# Substitutions in a nanobody against a bacterial toxin 30 domain

The starting design is a nanobody modelled against a toxin 30 domain-containing protein from Bacilli. All structures and binding outcomes here are computed predictions, not measurements.

Target sequence: MSRIPKEANKRVLTPQPGKVTEGFEYTWKTSEGAKMTVRVHGPDASAPAGSNAANDWVVRVQQGKKYLDPISGEFQPPGISRPNSEFYNEELINNTNIPIQAPKK

Starting nanobody: QVQLQESGGGLVQAGGSLRLSCAASGSLDGYVRFGWYRQAPGKLRELVAAIMINGRTYYADSVKGRFTISRDNAKNTVYLQMNSLKAEDTAVYYCNAWLYPSPLVYDYWGQGTQVTVSS

A model of the two together, with the target as the first chain:
């Protein structure tokens, strides 16, 4: 798993009351041309009750459109969040929002 | 830097129990997840159990109900309690740790401890 390079584009998320109010996103391309996205945000009041994203600061790691699953250590297909997808899995969706310690200033 | 050292492996008869320990040295700031993996000869390394910073645990189907992962924060040590051991549990067991916030790193592995289950 690659580090976030110093050259990564950093974007501060727009605060949205009742949803995500703090966060930032890093984007870059690997030497192989894959787009990487690392999104960090505080608790999301609109997230499903009991989910990681509802209760915790979380990080989500994307390679292209796939999401890192911290249990397997592998990136999961983009359909895991769509109910009609063959890849749909609510537990895996929740796991891709990886709980972290709240960032220090 | 974090270093991970496994202990507690050995030879045990089927039906027996072992407790593996993984001692972490160094700073665990940004700790996200510890995991236990295993690898038998000729097989791919597989996740056995994981424990997240929020206390949520995950187990491979083949070990559910028999293995328990836990963490002692005061000792910076992660345990794998292995009960009702079977021959198919024979493998080298590896401790693994992920740390955040920076960088996102799939970072630290122990050197492994052998578990051998005899009939």
């Amino acid at each position: 798993m690659s580090r976030i390079p110093k050259e990564a584009n950093k974007r501060v998320l727009t605060p949205q009351p009742g949803k995500v109010t703090e966060g930032f996103e890093y984007t870059w391309k690997t030497s192989e041309g894959a787009k990487m996205t690392v999104r960090v945000h505080g608790p999301d009041a609109s997230a499903p009750a009991g989910s990681n994203a509802a209760n915790d600061w979380v990080v989500r790691v994307q390679q292209g459109k796939k999401y890192l699953d911290p249990i397997s250590g592998e990136f999961q297909p983009p359909g895991i969040s769509r109910p009609n997808s063959e890849f749909y899995n609510e537990e895996l969706i929740n796991n891709t929002n990886i709980p972290i310690q709240a960032p220090k200033k | 830097q974090v270093q991970l050292q496994e202990s507690g492996g050995g030879l045990v008869q089927a039906g027996g129990s072992l407790r593996l320990s993984c001692a972490a040295s160094g700073s665990l700031d940004g700790y996200v997840r510890f995991g236990w993996y295993r690898q038998a000869p000729g097989k791919l390394r597989e996740l056995v159990a994981a424990i997240m910073i929020n206390g949520r645990t995950y187990y491979a189907d083949s070990v559910k109900g028999r293995f328990t992962i836990s963490r002692d924060n005061a000792k910076n040590t992660v345990y794998l309690q292995m009960n009702s051991l079977k021959a198919e549990d024979t493998a080298v067991y590896y401790c693994n740790a992920w740390l955040y916030p920076s960088p996102l790193v799939y970072d630290y592995w122990g050197q492994g401890t052998q578990v051998t289950v005899s009939s």

Numbering is sequential along each chain, not by antibody convention. The binder's Arg33, Leu47, Met52 and Tyr58 settle around the target's Pro70–Ile71 loop. Its Ile53 and Asn54 rest on target Pro99, with Asn54 hydrogen-bonding to target Asn52. In CDR3, Trp98 meets target Met1, Leu68, Pro70 and Gly73, while Tyr100 lies against target Ile100.

Every substitution is in the binder, and each mutant is compared with its parent, the best design so far.

## Ile53Asp/Asn54Leu/Tyr100Ser/Tyr106Arg

With these substitutions installed, the binder is predicted to be far inferior. No reliable complex emerges. Aspartate and serine probably make poor replacements for side chains resting on target Pro99 and Ile100, and leucine cannot reproduce Asn54's hydrogen bond.

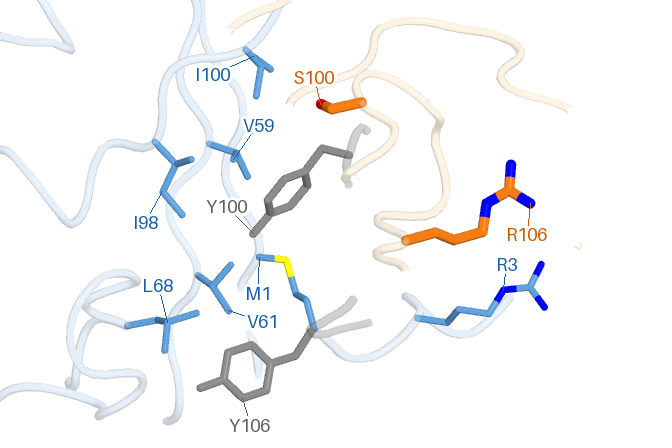
Tyr100Ser and Tyr106Arg (old side chains gray, new orange) near target Met1, Arg3 and Ile100 (blue). The close-ups each come from a single predicted structure, whose polar contacts are dashed; the description keeps to bonds found in a majority of the models.

## Ile53Phe/Val105Phe

The computed verdict is essentially unchanged binding. Phe53 adds target Ile100 to isoleucine's contacts, and Phe105 reaches target Leu68 and Ile98, whereas valine only grazed the N-terminus. The extra packing brings no clear gain, so the parent stays.

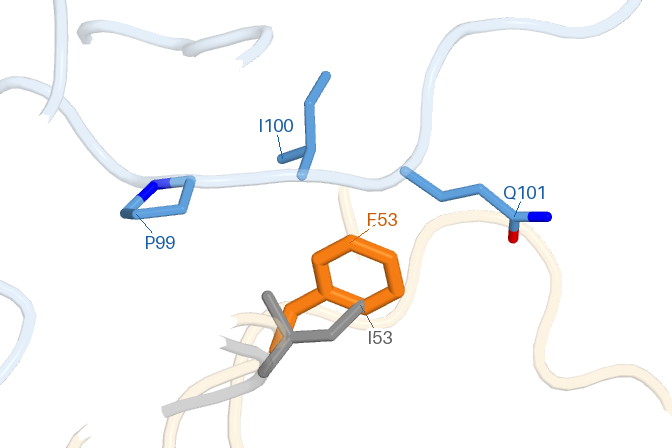
Ile53Phe beside target Pro99, Ile100 and Gln101.

## Arg33Lys/Tyr100Phe/Ser102Asp/Val105Phe

This combination appears beneficial to predicted binding and becomes the parent. Lys33 keeps the hydrogen bond to target Pro70's backbone. Phe100, lacking tyrosine's hydroxyl, now also reaches target Ile4, Val40 and Val59. Asp102 lies against target Phe24 and hydrogen-bonds to Tyr26, where serine had no steady partner.

Phe105 this time meets target Ile4, Val38 and Val61, and binder residues 103 and 105 form backbone hydrogen bonds with target Ile4 and Ser2. CDR3 seems to gain by covering a hydrophobic strand surface, though no single substitution can be credited.

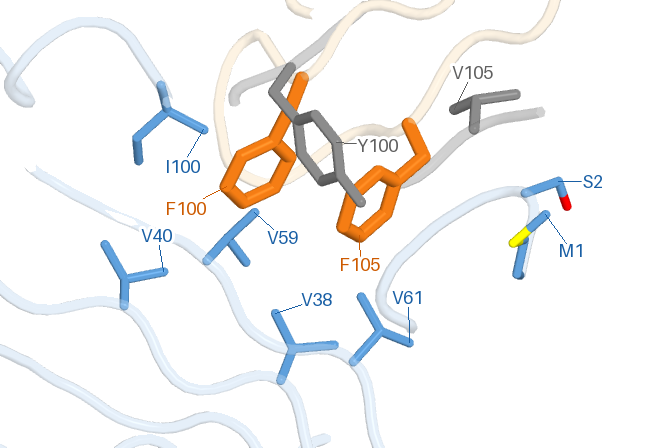
Tyr100Phe and Val105Phe with target Val38, Val40, Val59 and Val61.

## Val32Ile/Ile53Asn/Tyr58Met/Pro103Asn

If we introduce these substitutions, we expect much looser binding. The model finds no dependable arrangement. Asparagines replace nonpolar residues that touched target Pro99 and Ile4, and methionine lacks Tyr58's hydroxyl for bonding to target Asn95; any of these could contribute.

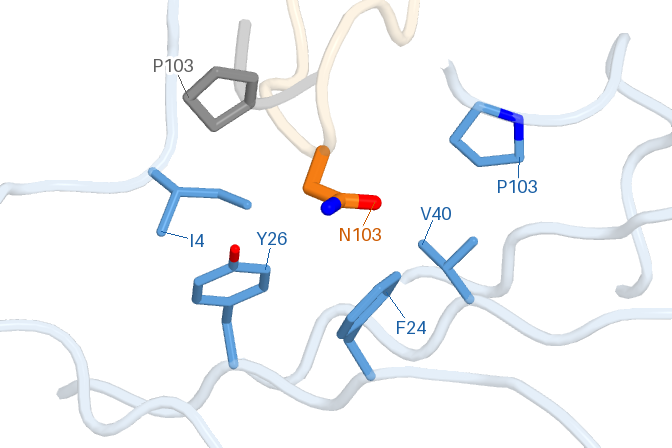
Pro103Asn near target Ile4, Phe24 and Tyr26.

## Asp29Arg/Val32Gly/Asn54His/Pro103Ser

This set yields a much looser binder in the model. His54 keeps the parent's hydrogen bond to target Asp56 but loses that to Asn52. Ser103 leaves target Ile4 for Tyr26, and Phe105's backbone bond disappears. Proline's rigidity may help hold CDR3 in register.

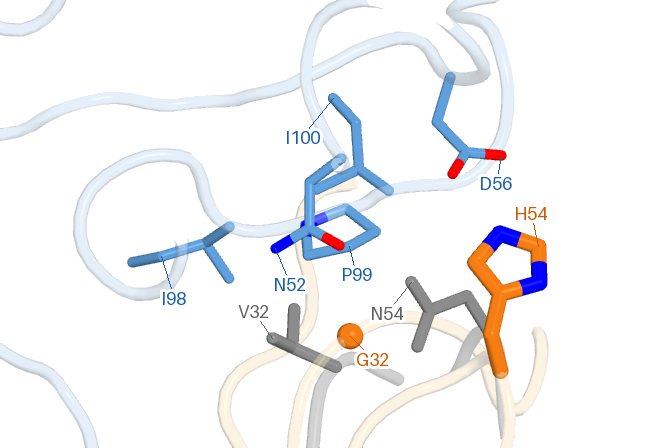
Asn54His and Val32Gly near target Asn52, Asp56 and Pro99.

## Asn54Asp/Asp102Gly

With this pair installed, the binder should prove far inferior, according to the model. Asp54 trades hydrogen bonding for a likely repulsive position beside target Asp56. Gly102 has no side chain to engage target Phe24 and Tyr26, and neighbouring Pro103 lets go of target Ile4.

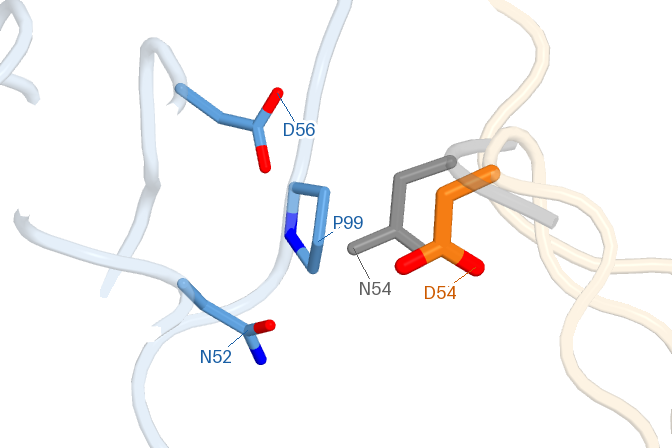
Asn54Asp beside target Asn52, Asp56 and Pro99.

## Leu28Ile/Val32Thr/Leu104Gln/Phe105Ile

The predicted verdict is about the same binding, so the parent remains. Ile105 exchanges phenylalanine's contacts for target Met1, Gln104 only brushes target Arg3, and Pro103's backbone bond goes. Perhaps in compensation, Thr32 meets target Ile100 and Phe100 reaches target Val38.

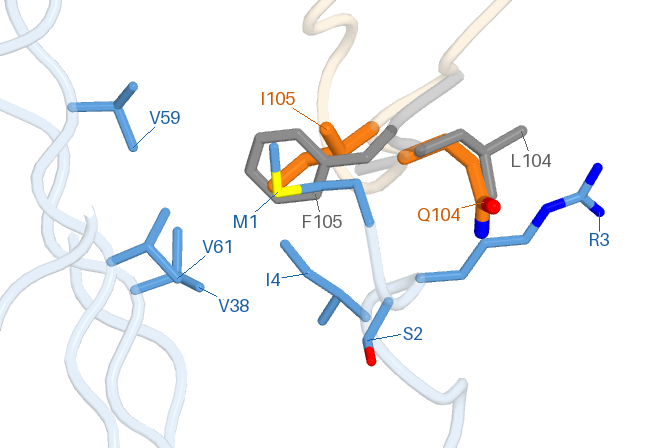
Phe105Ile and Leu104Gln near target Met1, Arg3, Val38 and Val61.

## Ile53Phe/Tyr58Phe

This pair appears beneficial in the prediction and is carried forward. Phe53 covers the same target stretch as isoleucine, Pro99 to Gln101. Phe58 stays against target Ile71 and Asn95 but forfeits the hydrogen bond. Binder Met52 regains target Pro70, and Tyr106 meets target Met1. Closer nonpolar packing may explain the gain, although Ile53Phe showed no advantage alongside Val105Phe earlier.

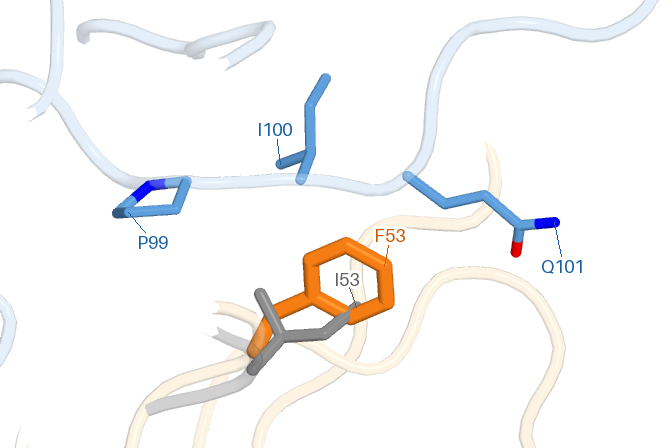
Ile53Phe against target Pro99, Ile100 and Gln101.

## Phe53Thr/Trp98Ile/Phe100Leu/Asp102Thr

Introducing these substitutions gives much looser predicted binding. Thr53 scarcely reaches target Pro99, binder residue 98 loses target Leu68 and Ile98, and Leu100 abandons target Ile4, Val40 and Val59 for Ile98. Thr102 misses target Tyr26. Shrinking several aromatic residues together probably leaves the interface underfilled.

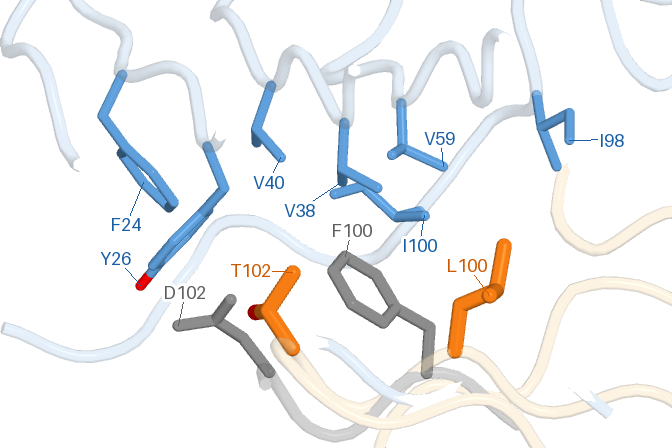
Phe100Leu and Asp102Thr near target Tyr26, Val40, Val59 and Ile98.

## Leu28Ile/Phe53Ile

Applied to the parent, this pair yields a looser modelled binder. Residue 28 stays clear of the target and Ile53 keeps phenylalanine's partners, yet binder Phe100, Pro103 and Phe105 lose contacts with target Ile4. The local contacts do not explain that distant shift.

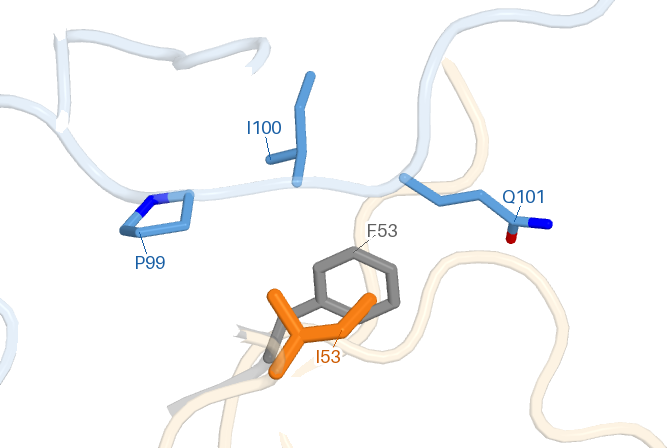
Phe53Ile beside target Pro99, Ile100 and Gln101.

## Asp102Asn/Pro103Gly/Leu104Ile/Tyr106Trp

With these changes, the binder is expected to be inferior. Asn102 loses target Phe24 and Tyr26, Gly103 loses the backbone bond to target Ile4, and neither Ile104 nor Trp106 retains target Met1. A more flexible, less anchored CDR3 is a plausible cause.

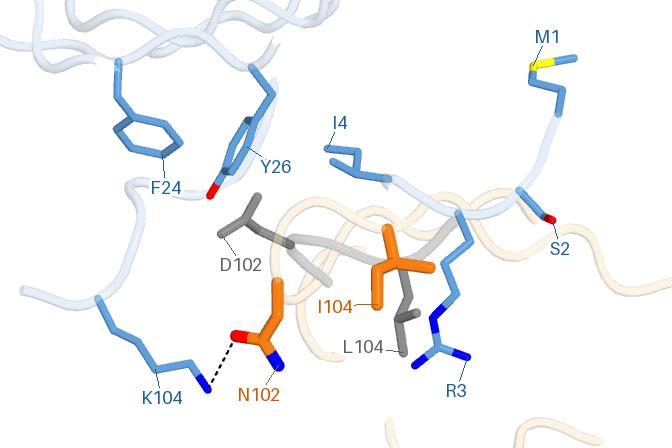
Leu104Ile and Asp102Asn near target Met1, Arg3, Phe24 and Tyr26.

## Asp29Val/Asn54Ser/Phe105Gln/Tyr106Met

The computed verdict is sharply reduced binding. Val29 removes a salt bridge to target Lys104, and Ser54 no longer hydrogen-bonds to target Asn52 or Asp56. Gln105 leaves target Val38 and Val61 for Arg3, as might be expected of a polar amide, while Met106 slips off target Met1.

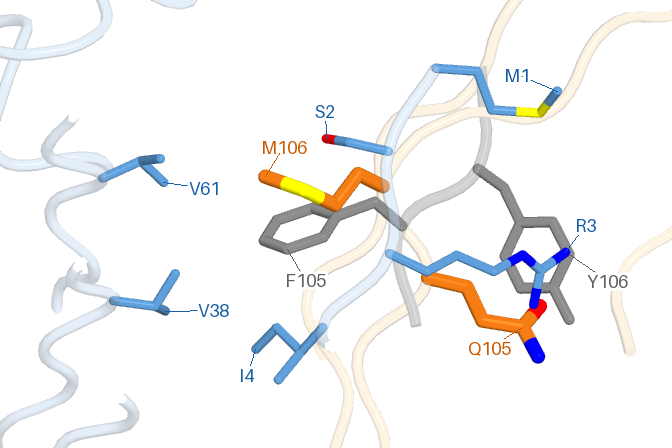
Phe105Gln and Tyr106Met near target Met1, Arg3, Val38 and Val61.

## Ala50Phe/Asn54Gln/Arg56Ile/Leu104Asn

This set appears strongly detrimental to predicted binding. Phe50 gains packing against target Ile71, but Gln54 and Ile56 both lose hydrogen bonding to target Asn52, and Asn104 retreats from the N-terminus. Glutamine's failure to bond despite keeping the amide suggests that length matters at position 54.

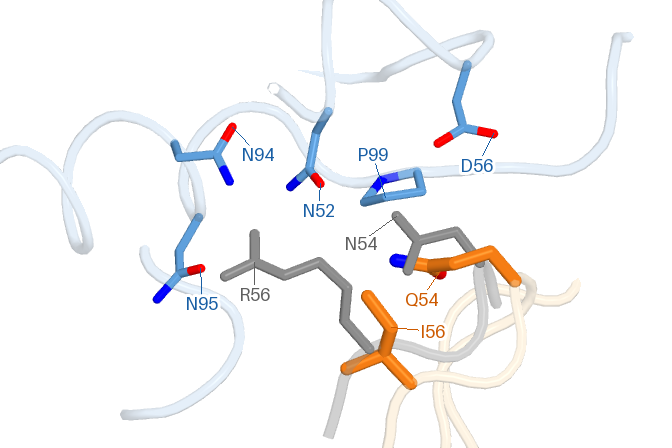
Asn54Gln and Arg56Ile near target Asn52, Asp56 and Pro99.

## Lys33Arg/Met52Trp/Pro103Leu/Leu104Arg

If we make these substitutions, the model shows much looser binding. Arg33 loses the backbone bond to target Pro70, and Trp52 shifts to target Pro99, possibly displacing binder Asn54. Leu103 leaves target Ile4 for Tyr26 and Val40, while Arg104 exchanges target Met1 and Arg3 for Ser2.

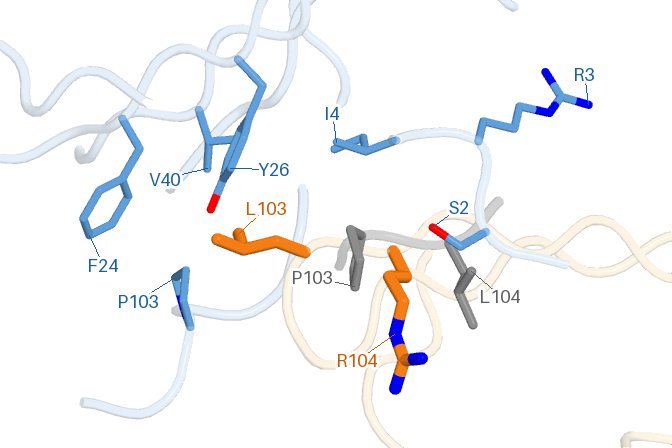
Pro103Leu and Leu104Arg near target Ser2, Ile4, Tyr26 and Val40.

## Met52Thr/Phe100Tyr/Asp102Glu/Leu104Ile

These substitutions yield a far looser binder by prediction. Without a trustworthy complex, the cause is uncertain. Tyr100 would bring a hydroxyl toward target Ile4, Val40 and Val59, and the longer Glu102 might overshoot target Tyr26.

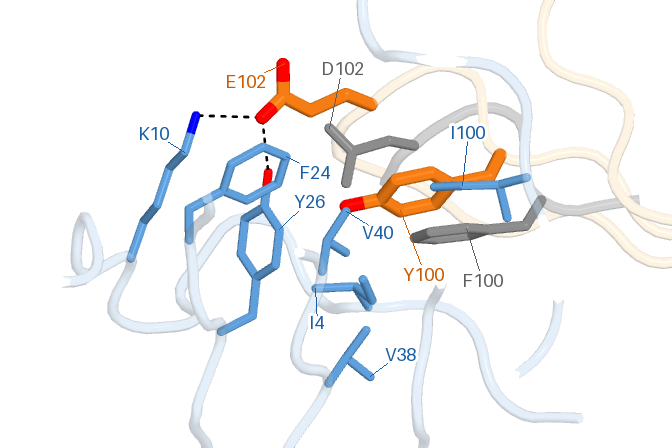
Phe100Tyr and Asp102Glu near target Ile4, Lys10, Tyr26 and Val40.

## Leu104Ala/Phe105Tyr

With this pair installed, the binder is predicted to be markedly inferior. Ala104 loses target Met1 and Arg3. Tyr105 touches target Ser2 but leaves Ile4, Val38 and Val61, and the backbone pairing dissolves. That hydrophobic surface probably disfavors a hydroxyl, though the shortened residue 104 may share responsibility.

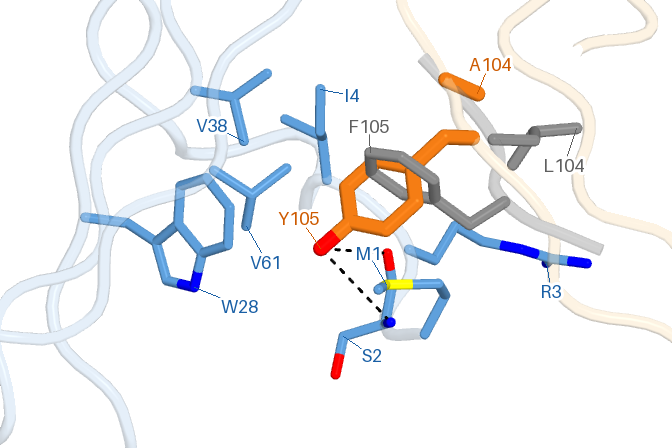
Phe105Tyr and Leu104Ala near target Ser2, Ile4, Val38 and Val61.

## Leu28Ile/Phe34Leu/Trp98Phe/Pro101Glu

The modelled verdict is improved binding, and this mutant becomes the parent. None of the new side chains touches the target steadily. Phe98 even gives up tryptophan's contacts with target Leu68 and Ile98, although binder Val32 now meets the latter. The contacts leave the improvement unexplained.

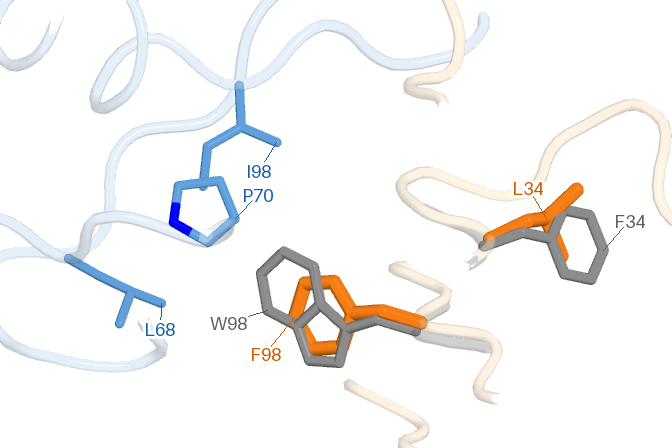
Trp98Phe and Phe34Leu with target Leu68, Pro70 and Ile98.

## Val32Ala/Phe58Ile

This pair appears beneficial to predicted binding and is retained. Ala32 eases away from target Ile98, and Ile58 keeps target Ile71 while releasing Asn95. Binder Tyr37 gains a hydrogen bond to target Ile71's backbone, and Met52 moves from target Pro70 to Pro99. Smaller side chains may let this face settle more snugly.

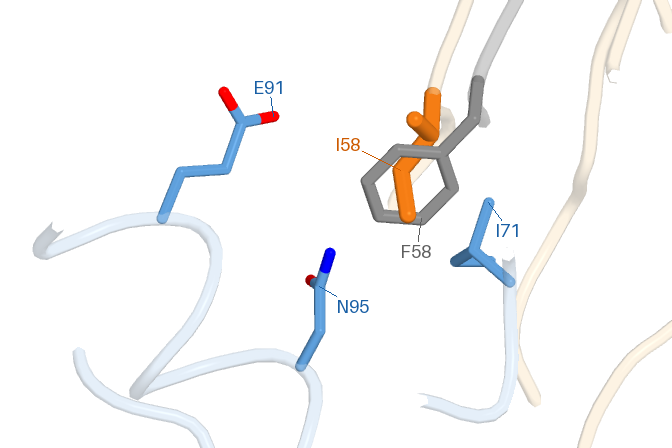
Phe58Ile near target Ile71, Glu91 and Asn95.

## What the predictions favor

The Val32Ala/Phe58Ile mutant is the best design overall, predicted to bind far better than the start through a confidently modelled interface.

Final nanobody: QVQLQESGGGLVQAGGSLRLSCAASGSIDGYAKLGWYRQAPGKLRELVAAIMFNGRTIYADSVKGRFTISRDNAKNTVYLQMNSLKAEDTAVYYCNAFLFEDPLFYDYWGQGTQVTVSS

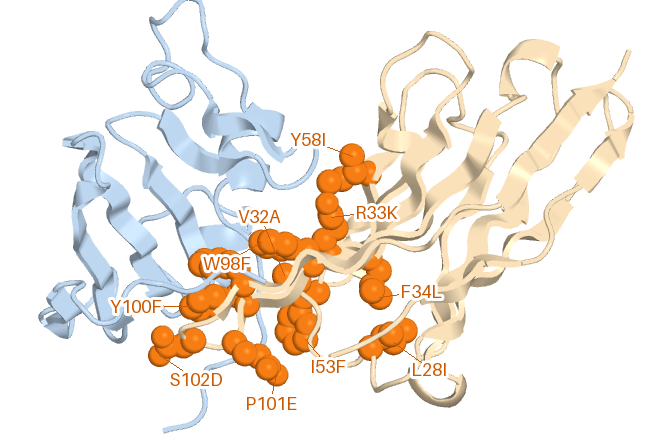
The final complex, with target pale blue, binder pale orange and side chains differing from the start as orange spheres.

Because substitutions came in groups, the preferences are inferences. The predictions favor phenylalanines at binder positions 100 and 105, covering target Ile4, Val38, Val40, Val59 and Val61, although a mutant with Ile105 holds level. Between them, Asp102 hydrogen-bonds to target Tyr26 and, in the final model, forms a salt bridge with target Lys10. Pro103 and Leu104 hold CDR3 along the target's N-terminus.

Elsewhere, the models favor Phe53 over target Pro99 to Gln101, a nonpolar residue 58 against target Ile71, and Lys33 bonding to target Pro70's backbone. Polar partners complete the fit: binder Asn54 for target Asn52 and Asp56, and binder Arg56 for target Glu91 and Asn95.

The changes to avoid, on these predictions, are polar or hydroxyl-bearing side chains at 53, 100 and 105, a negative charge facing target Asp56, and replacement of Asn54, Asp102 or Pro103, which occurs only in mutants that fare worse.